# Edits to a minibinder against a beta-hydroxyacyl-ACP dehydratase

The surface this binder is meant to cover is a patch of strands and neighbouring loops, mostly greasy but crossed by positively charged side chains. It belongs to a beta-hydroxyacyl-ACP dehydratase from a Planctomycetota bacterium, an enzyme family that works in fatty acid synthesis; the sequence shown may be one domain of it. The binder is an 80-residue minibinder. All structures and outcomes on this page are computed, and none has been measured.

Target sequence: MASPPLVDLDTIDLSRTLATHADVYASLEQSGRFALLDGVLHRCEEEGVIIGFKEILADDWWAADHVPGRPIFPGALMIEAGAQLCSFDCDRRRDPEAEPVFFGFGGLNATRFRGVVEPGARLLLIAKLLRLRSTLFTYSVQGVVERKLVFETEVIGVAI

Starting binder: MTITEKLIELLEDAKEAVEGYPEENKKRATEIFDKSIEELEEGDLELTPQMAENILRYLVEEANRIGNVDIDAEELLAKN

Predicted structure:
Amino acid sequence: MASPPLVDLDTIDLSRTLATHADVYASLEQSGRFALLDGVLHRCEEEGVIIGFKEILADDWWAADHVPGRPIFPGALMIEAGAQLCSFDCDRRRDPEAEPVFFGFGGLNATRFRGVVEPGARLLLIAKLLRLRSTLFTYSVQGVVERKLVFETEVIGVAI
Amino acid sequence: MTITEKLIELLEDAKEAVEGYPEENKKRATEIFDKSIEELEEGDLELTPQMAENILRYLVEEANRIGNVDIDAEELLAKN
């Protein structure tokens, strides 16, 4: 059974980019092809919510190589992009003068892929903070295309 | 014993594994484990065995780096 939506998208202004691709990857270790997020559209620290996005392009590096002749955005890359969004949000909650930390991927709970994501789509990634500590954190993550849930998981991470 | 409780035991074993190191190395290495144990004891985090192993590996790797020690996470896992 699909989880309830983490946010009501009808109440959120998604028309502006709050953090560009460059802003996101100034904070994260990923680069090149693994710098998956195109930006962040919304962040509410009080509600523990952040929304990022990726434009799914037919000519991107994964499209020819994942399943030749079938350019479907890989579920594994949805997970990775979601985890990067969680890491970005977690990093912005830290003291900006503290020493940099490494964001490790502890695991996933309740991962479900509920729809296919094809070129032409804008994939929204919605993360909601469930539990934050100095070392361990958890987020609920949903992937959405045109208001339809295509992906959901719970990310368990380590900030060390 | 829950999986969380087992992970806490493994982190306590990791602390024991560095008891023979110089005090500065031991102090830096065990700080990571103490913080993690405290956080695990506070929460009702749902872990699978594989998640617990992954978390242990990350924490041991970091403890080794900052403490300049050489804990073997796989050896800890094999004992338990």

On the target, the strands of the patch offer Phe105, Leu132, Leu136, Phe137, Ile156 and Val158, along with Arg131 and Arg133. Its loops add Val101, Ser134, Thr135 and Ile160. Each variant below changes two binder residues of the template, the best design so far. The starting design is the first template, and its predicted placement on the target is too uncertain to assign contacts.

## L45D and I66E

Leu45 sits in the loop after helix 2 and Ile66 in helix 3. Neither has a dependable contact in the template. In terms of binding the target, L45D with I66E presumably makes the binder inferior to the template, which stays unchanged. The variant has no reliable pose either. Swapping two greasy side chains for acids may cost hydrophobic contact, but the model cannot show where.

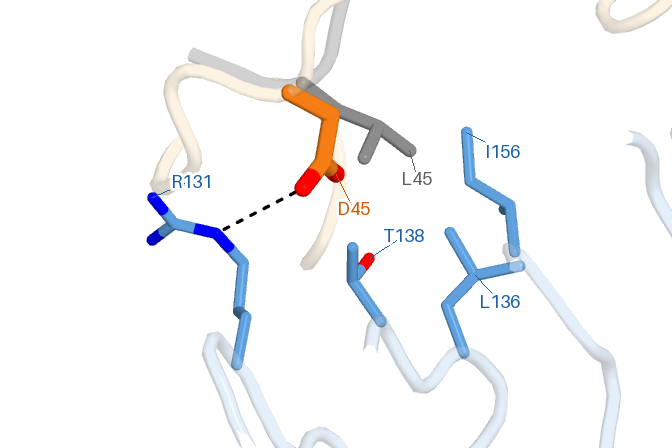
Close-up of L45D, with the old side chain gray, the new one orange and the target's Arg131, Leu136, Thr138 and Ile156 blue. In every panel, a dashed line is a polar contact in that particular model; the discussion ignores those that don't recur across predictions.

## L40R and D44E

Leu40 lies in helix 2 and Asp44 in the loop that follows; the template's contacts are again undefined. In this model, the pair appears to leave the binder no better or worse at binding the target, so the template stays. Arg40 now hydrogen-bonds to the target's Thr20 and forms a salt bridge with its Asp23. Glu44 pairs with the target's Arg16, and its backbone hydrogen-bonds to the backbone of Leu18. Opposite charges explain the pairings, but these residues lie outside the patch described above, and the predicted ranking gains nothing.

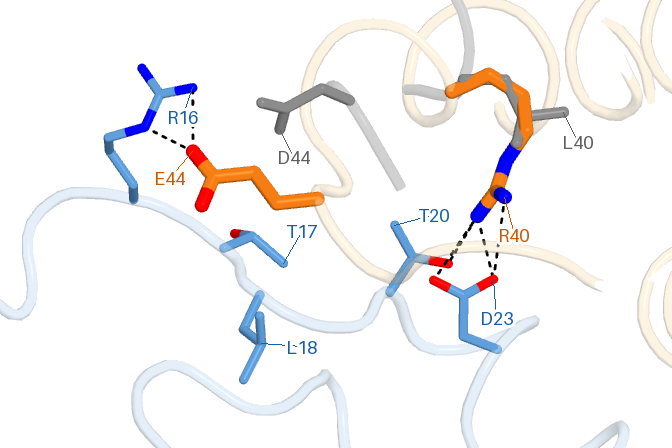
Close-up of D44E and L40R, the old binder laid onto the new pose, with the target's Arg16, Thr17, Leu18, Thr20 and Asp23.

## E39Q and Y58N

Glu39 is in helix 2 and Tyr58 in helix 3, both without assignable contacts. Predicted affinity after E39Q with Y58N stands below that of the template, which is kept. No trustworthy pose emerges. Losing the large aromatic ring of Tyr58 is one possible cause, though the two edits cannot be separated.

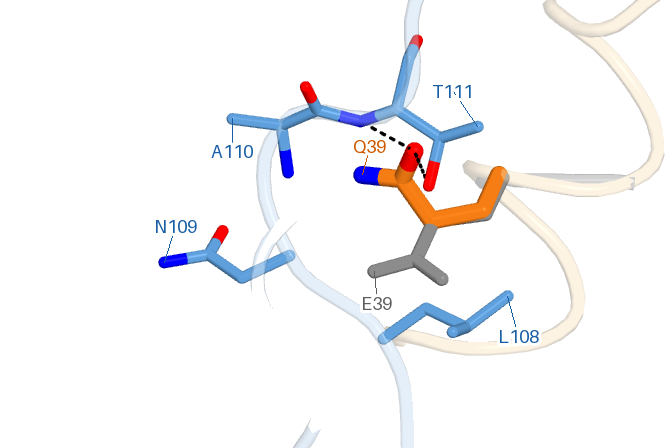
Close-up of E39Q, the old binder laid onto the new pose, with the target's Leu108, Asn109, Ala110 and Thr111.

## M51L and E62K

Met51 and Glu62 both belong to helix 3, and what they touch in the template is unknown. In terms of binding the target, this pair presumably makes the binder inferior to the template, so neither edit is carried forward. The variant's pose is still unreliable, and no contacts are available to explain the drop.

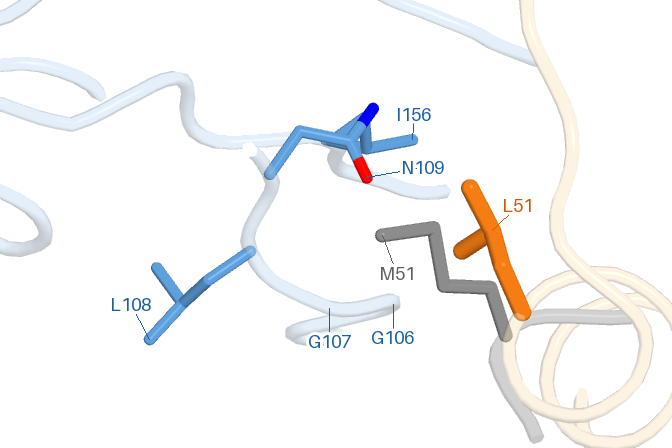
Close-up of M51L with the target's Gly106, Gly107, Leu108, Asn109 and Ile156.

## L47A and E62V

Leu47 sits in the loop before helix 3, and Glu62 is within that helix. Their template contacts cannot be read. In this model, L47A with E62V appears to leave the binder worse at binding the target, and the template stands. The new side chains have no dependable contacts. Trimming Leu47 to Ala removes greasy bulk, which may matter, but that remains a guess.

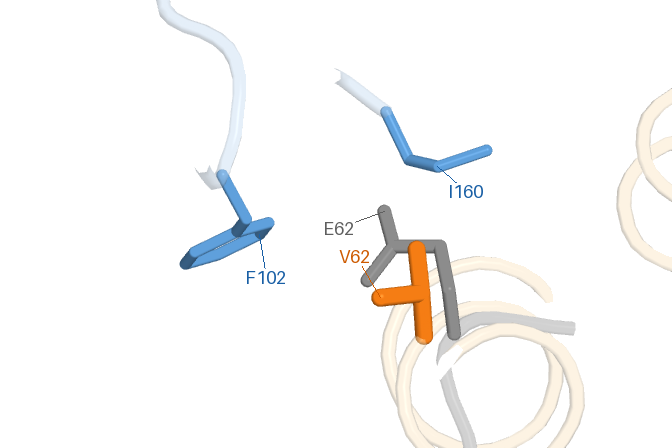
Close-up of E62V with the target's Phe102 and Ile160.

## S36Y and E46H

Ser36 is in helix 2 and Glu46 in the following loop, with no contacts that can be assigned. Predicted affinity after S36Y with E46H stands below that of the template, which does not change. The pose stays undefined. Tyr is much larger than Ser and may not fit at position 36, although the contacts cannot confirm it.

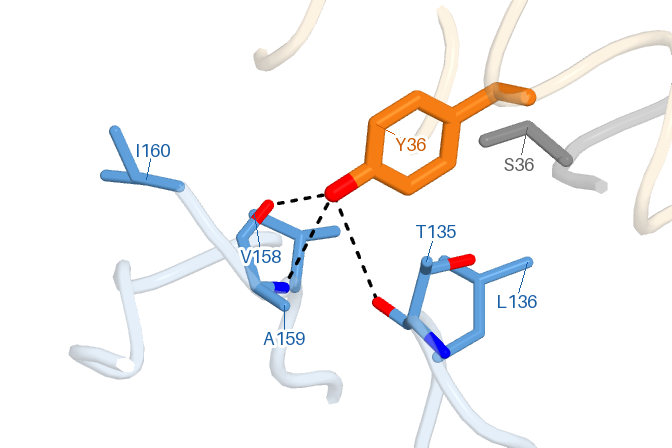
Close-up of S36Y with the target's Thr135, Leu136, Val158, Ala159 and Ile160.

## D44Y and L45Y

Asp44 and Leu45 are neighbours in the loop after helix 2, and the template gives no clear contacts for either. In terms of binding the target, two tyrosines here presumably make the binder inferior to the template, which is retained. No reliable pose appears. Two bulky rings side by side may crowd the loop.

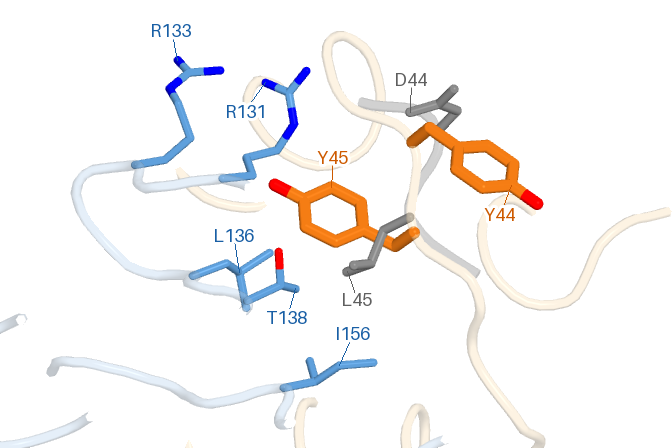
Close-up of L45Y and D44Y with the target's Arg131, Arg133, Leu136, Thr138 and Ile156.

## L40F and E62Y

Leu40 is in helix 2 and Glu62 in helix 3, and neither has a contact that can be trusted in the template. In this model, L40F with E62Y appears to leave the binder better at binding the target. Both edits enter the template. Phe40 now rests against the target's Leu136, while Tyr62 covers Val101, Ala159 and Ile160. Aromatic side chains plausibly suit these greasy neighbours, but the gain belongs to the pair.

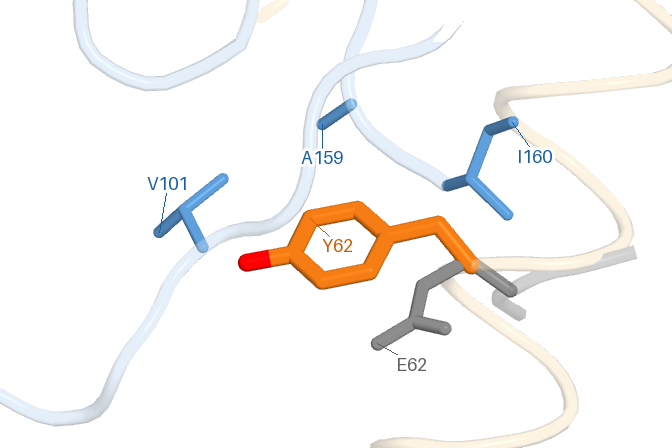
Close-up of E62Y with the target's Val101, Ala159 and Ile160.

## K35E and F40Y

Both positions are in helix 2. Lys35 only grazes the target's Ser134, and Phe40 lies against Leu136. Predicted affinity after K35E with F40Y stands below that of the template, which keeps Lys35 and Phe40. Glu35 finds no lasting contact. Tyr40 moves to Arg133 and hydrogen-bonds to Thr135 as the whole pose shifts. Binder residues Asn54, Ile55 and Tyr58 gain contacts with the target's Ile160, Thr135 and Arg94. In exchange, Arg28 loses its salt bridge with Glu99, and Glu39 its hydrogen bonds to the backbones of Ser134 and Thr135. The added hydroxyl may suit Leu136 less well than a plain ring.

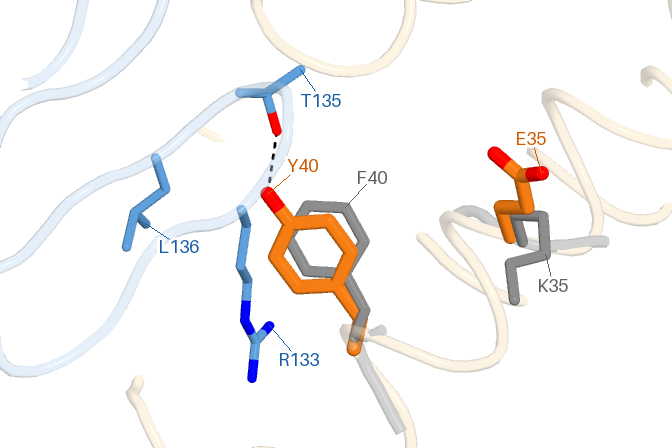
Close-up of F40Y and K35E, the old binder laid onto the new pose, with the target's Arg133, Thr135 and Leu136.

## E42K and R65M

Glu42, in helix 2, forms a salt bridge with the target's Arg133. Arg65, in helix 3, uses its side chain to hydrogen-bond to the backbone of Ile160. In terms of binding the target, E42K with R65M presumably makes the binder far inferior to the template, which is unchanged. The confident placement disappears. Lys42 would set positive charge against Arg133, and Met65 cannot replace the hydrogen bond; either loss could contribute.

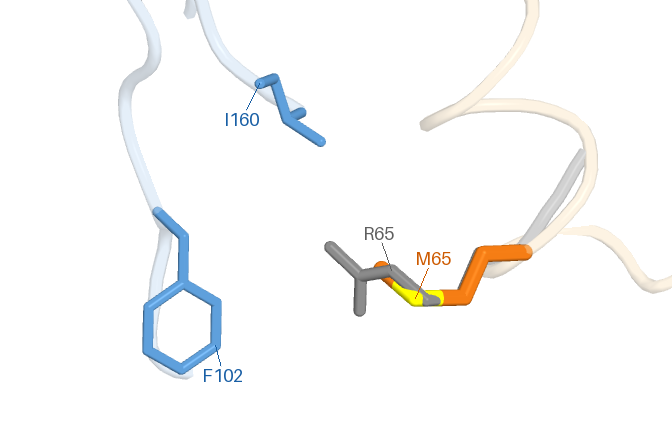
Close-up of R65M, the variant laid onto the earlier design's pose, with the target's Phe102 and Ile160.

## E39F and R65K

Glu39, in helix 2, lies against the target's Arg133 and hydrogen-bonds to Ser134 and Thr135, including their backbones. Arg65, in helix 3, hydrogen-bonds to the backbone of Ile160. In this model, E39F with R65K appears to leave the binder far better at binding the target, and both edits join the template. Phe39 spreads over Arg131, Arg133, Leu136, Phe137 and Thr138, and its backbone hydrogen-bonds to Arg131. Lys65 keeps the bond to Ile160. Elsewhere, the binder's Ile32 meets Thr135, Glu38 pairs with Arg133 and Glu42 reaches Arg131, while Ile55 and Tyr58 lose contacts with Val158 and Gly104. A large greasy ring probably suits Leu136 and Phe137 better than an acid does.

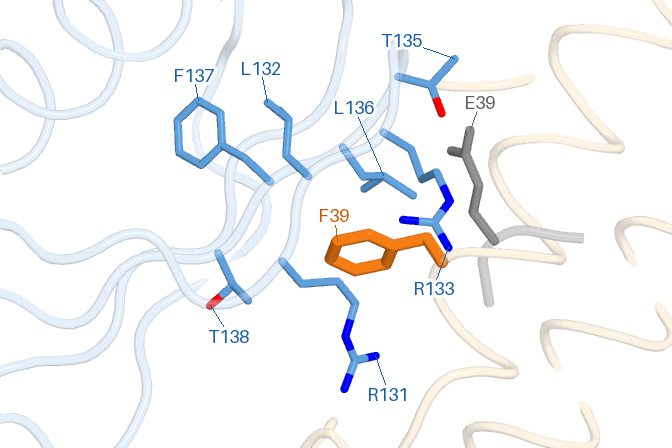
Close-up of E39F with the target's Arg131, Leu132, Arg133, Thr135, Leu136, Phe137 and Thr138.

## F39Y and K65A

Phe39 has the broad helix 2 contact just described, and Lys65 in helix 3 holds the backbone of the target's Ile160. Predicted affinity after F39Y with K65A stands far below that of the template, which keeps Phe39 and Lys65. The model no longer settles on a pose. Tyr39 adds a polar group beside greasy residues, and Ala65 cannot make the lost hydrogen bond; the two effects remain entangled.

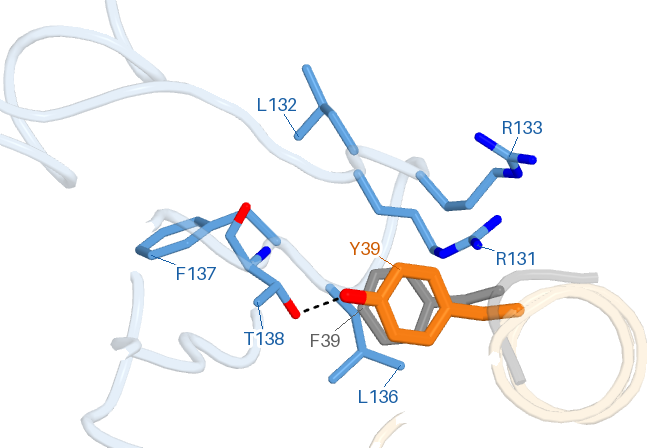
Close-up of F39Y with the target's Arg131, Leu132, Arg133, Leu136, Phe137 and Thr138.

## G43W and I66K

Gly43, in the loop after helix 2, hydrogen-bonds through its backbone to the target's Arg131. Ile66, in helix 3, lightly brushes Glu99. In terms of binding the target, G43W with I66K presumably makes the binder far inferior to the template, so neither edit is kept. Lys66 gains a salt bridge with Glu99, but Trp43 has only slight contact with Arg131 and Thr138. The binder's Glu42, Glu46 and Met51 also lose their contacts with Arg131, Asn109 and Gly107. The bulk of Trp probably disturbs the loop.

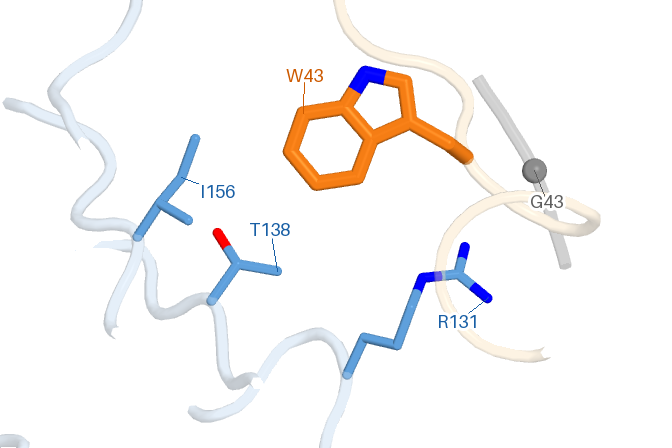
Close-up of G43W with the target's Arg131, Thr138 and Ile156.

## E46K and I66T

Glu46, in the loop, hydrogen-bonds through its backbone to the target's Asn109, and Ile66 in helix 3 has only its light touch on Glu99. In this model, E46K with I66T appears to leave the binder no better or worse at binding the target, and the template stays. Lys46 keeps the backbone bond, while Thr66 has no lasting contact. A bond made by the backbone can survive a change of side chain, which may be why little changes.

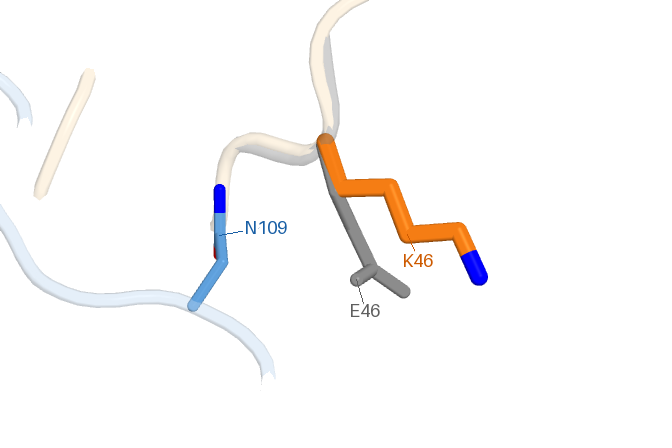
Close-up of E46K with the target's Asn109.

## K35T and L45I

Lys35, in helix 2, makes marginal contact with the target's Arg133, Ser134 and Thr135. Leu45, in the loop, rests against Ile156. Predicted affinity after K35T with L45I stands above that of the template, and both edits are carried forward. Thr35 now sits firmly against Thr135, and Ile45 moves to Arg131. The binder's Phe39 also gains Leu132, and Leu59 gains Thr135. The smaller, uncharged Thr may settle more easily than Lys, though the effect of Ile45 is not isolated.

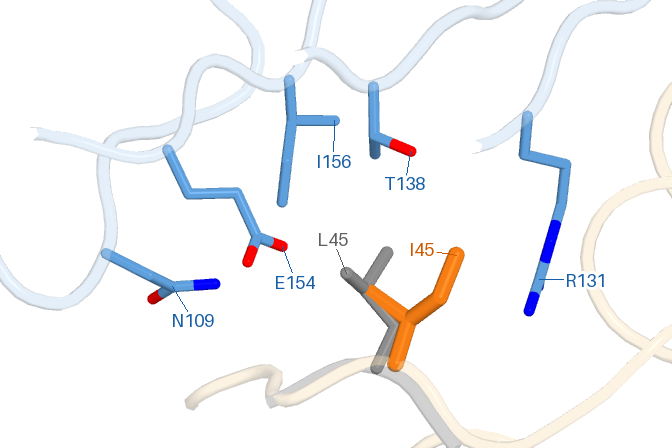
Close-up of L45I with the target's Asn109, Arg131, Thr138, Glu154 and Ile156.

## T35S and F39L

In helix 2, Thr35 lies against the target's Thr135. Phe39 covers Arg131, Leu132, Arg133, Leu136 and Phe137, with its backbone bonded to Arg131. In terms of binding the target, T35S with F39L presumably makes the binder far inferior to the template, which stays as it is. Ser35 only skims Arg133 and Ser134. Leu39 retains Arg131, Arg133 and Leu136 but loses Leu132, Phe137 and the backbone bond. Both replacements are smaller, which may leave the surface less well covered.

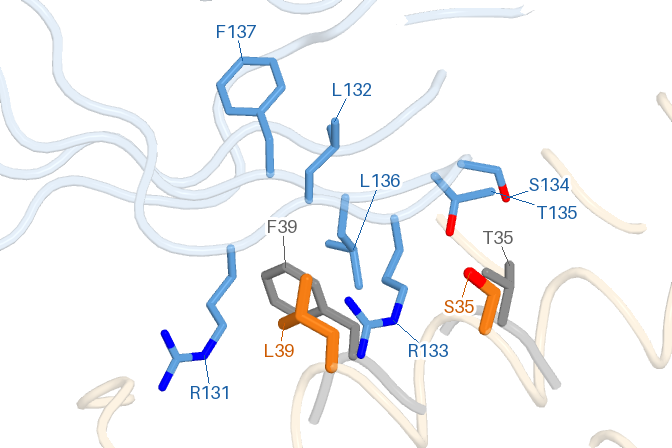
Close-up of F39L and T35S with the target's Arg131, Leu132, Arg133, Ser134, Thr135, Leu136 and Phe137.

## The overall best design

The best design is the template carrying K35T, E39F, L40F, L45I, E62Y and R65K. It is predicted to be far better than the starting binder, with a confident modelled interface.

Final binder: MTITEKLIELLEDAKEAVEGYPEENKKRATEIFDTSIEFFEEGDIELTPQMAENILRYLVEYANKIGNVDIDAEELLAKN

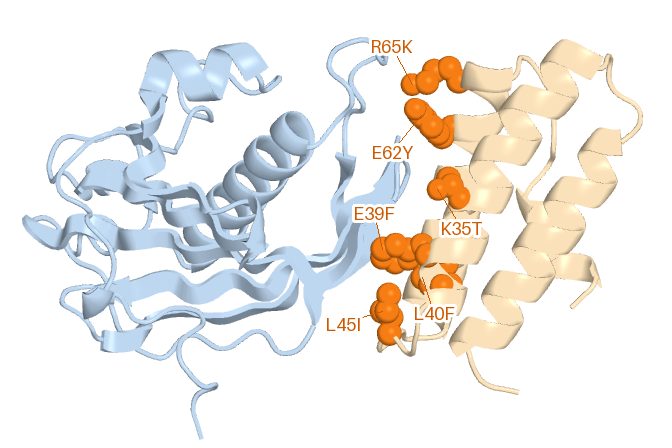
The whole final complex, target pale blue and binder pale orange, with side chains that differ from the start as orange spheres.

## What this target wants from a binder

The predictions favor a greasy, aromatic core from helix 2. Phe39 is its centre: Glu, Gln, Tyr and Leu all appear in lower-ranked designs, though always alongside another edit. Phe40 adds cover on the target's Leu136. From helix 3, Tyr62 meets Thr135, Ala159 and Ile160, with Tyr58 and Leu59 nearby; Lys and Val at 62 fare worse in their pairs.

Around that core, the predictions favor acids facing the target's arginines, with Glu38 and Glu42 pairing with Arg133 and Glu42 also with Arg131. Position 65 seems to want a side chain that can hydrogen-bond to the backbone of Ile160, as Arg and Lys both do. Small residues suit the edge near Thr135, where Ser36 hydrogen-bonds and Thr35 makes contact. Gly43 and Glu46 contribute through their backbones, so the loop's shape probably matters more than the side chain at 46.

What to avoid, on these predictions, is bulk at 43, a positive charge at 42, and the loss of the ring at 39 or the hydrogen-bonding group at 65. Because every variant joins two edits, these remain leads for single-edit tests rather than settled rules.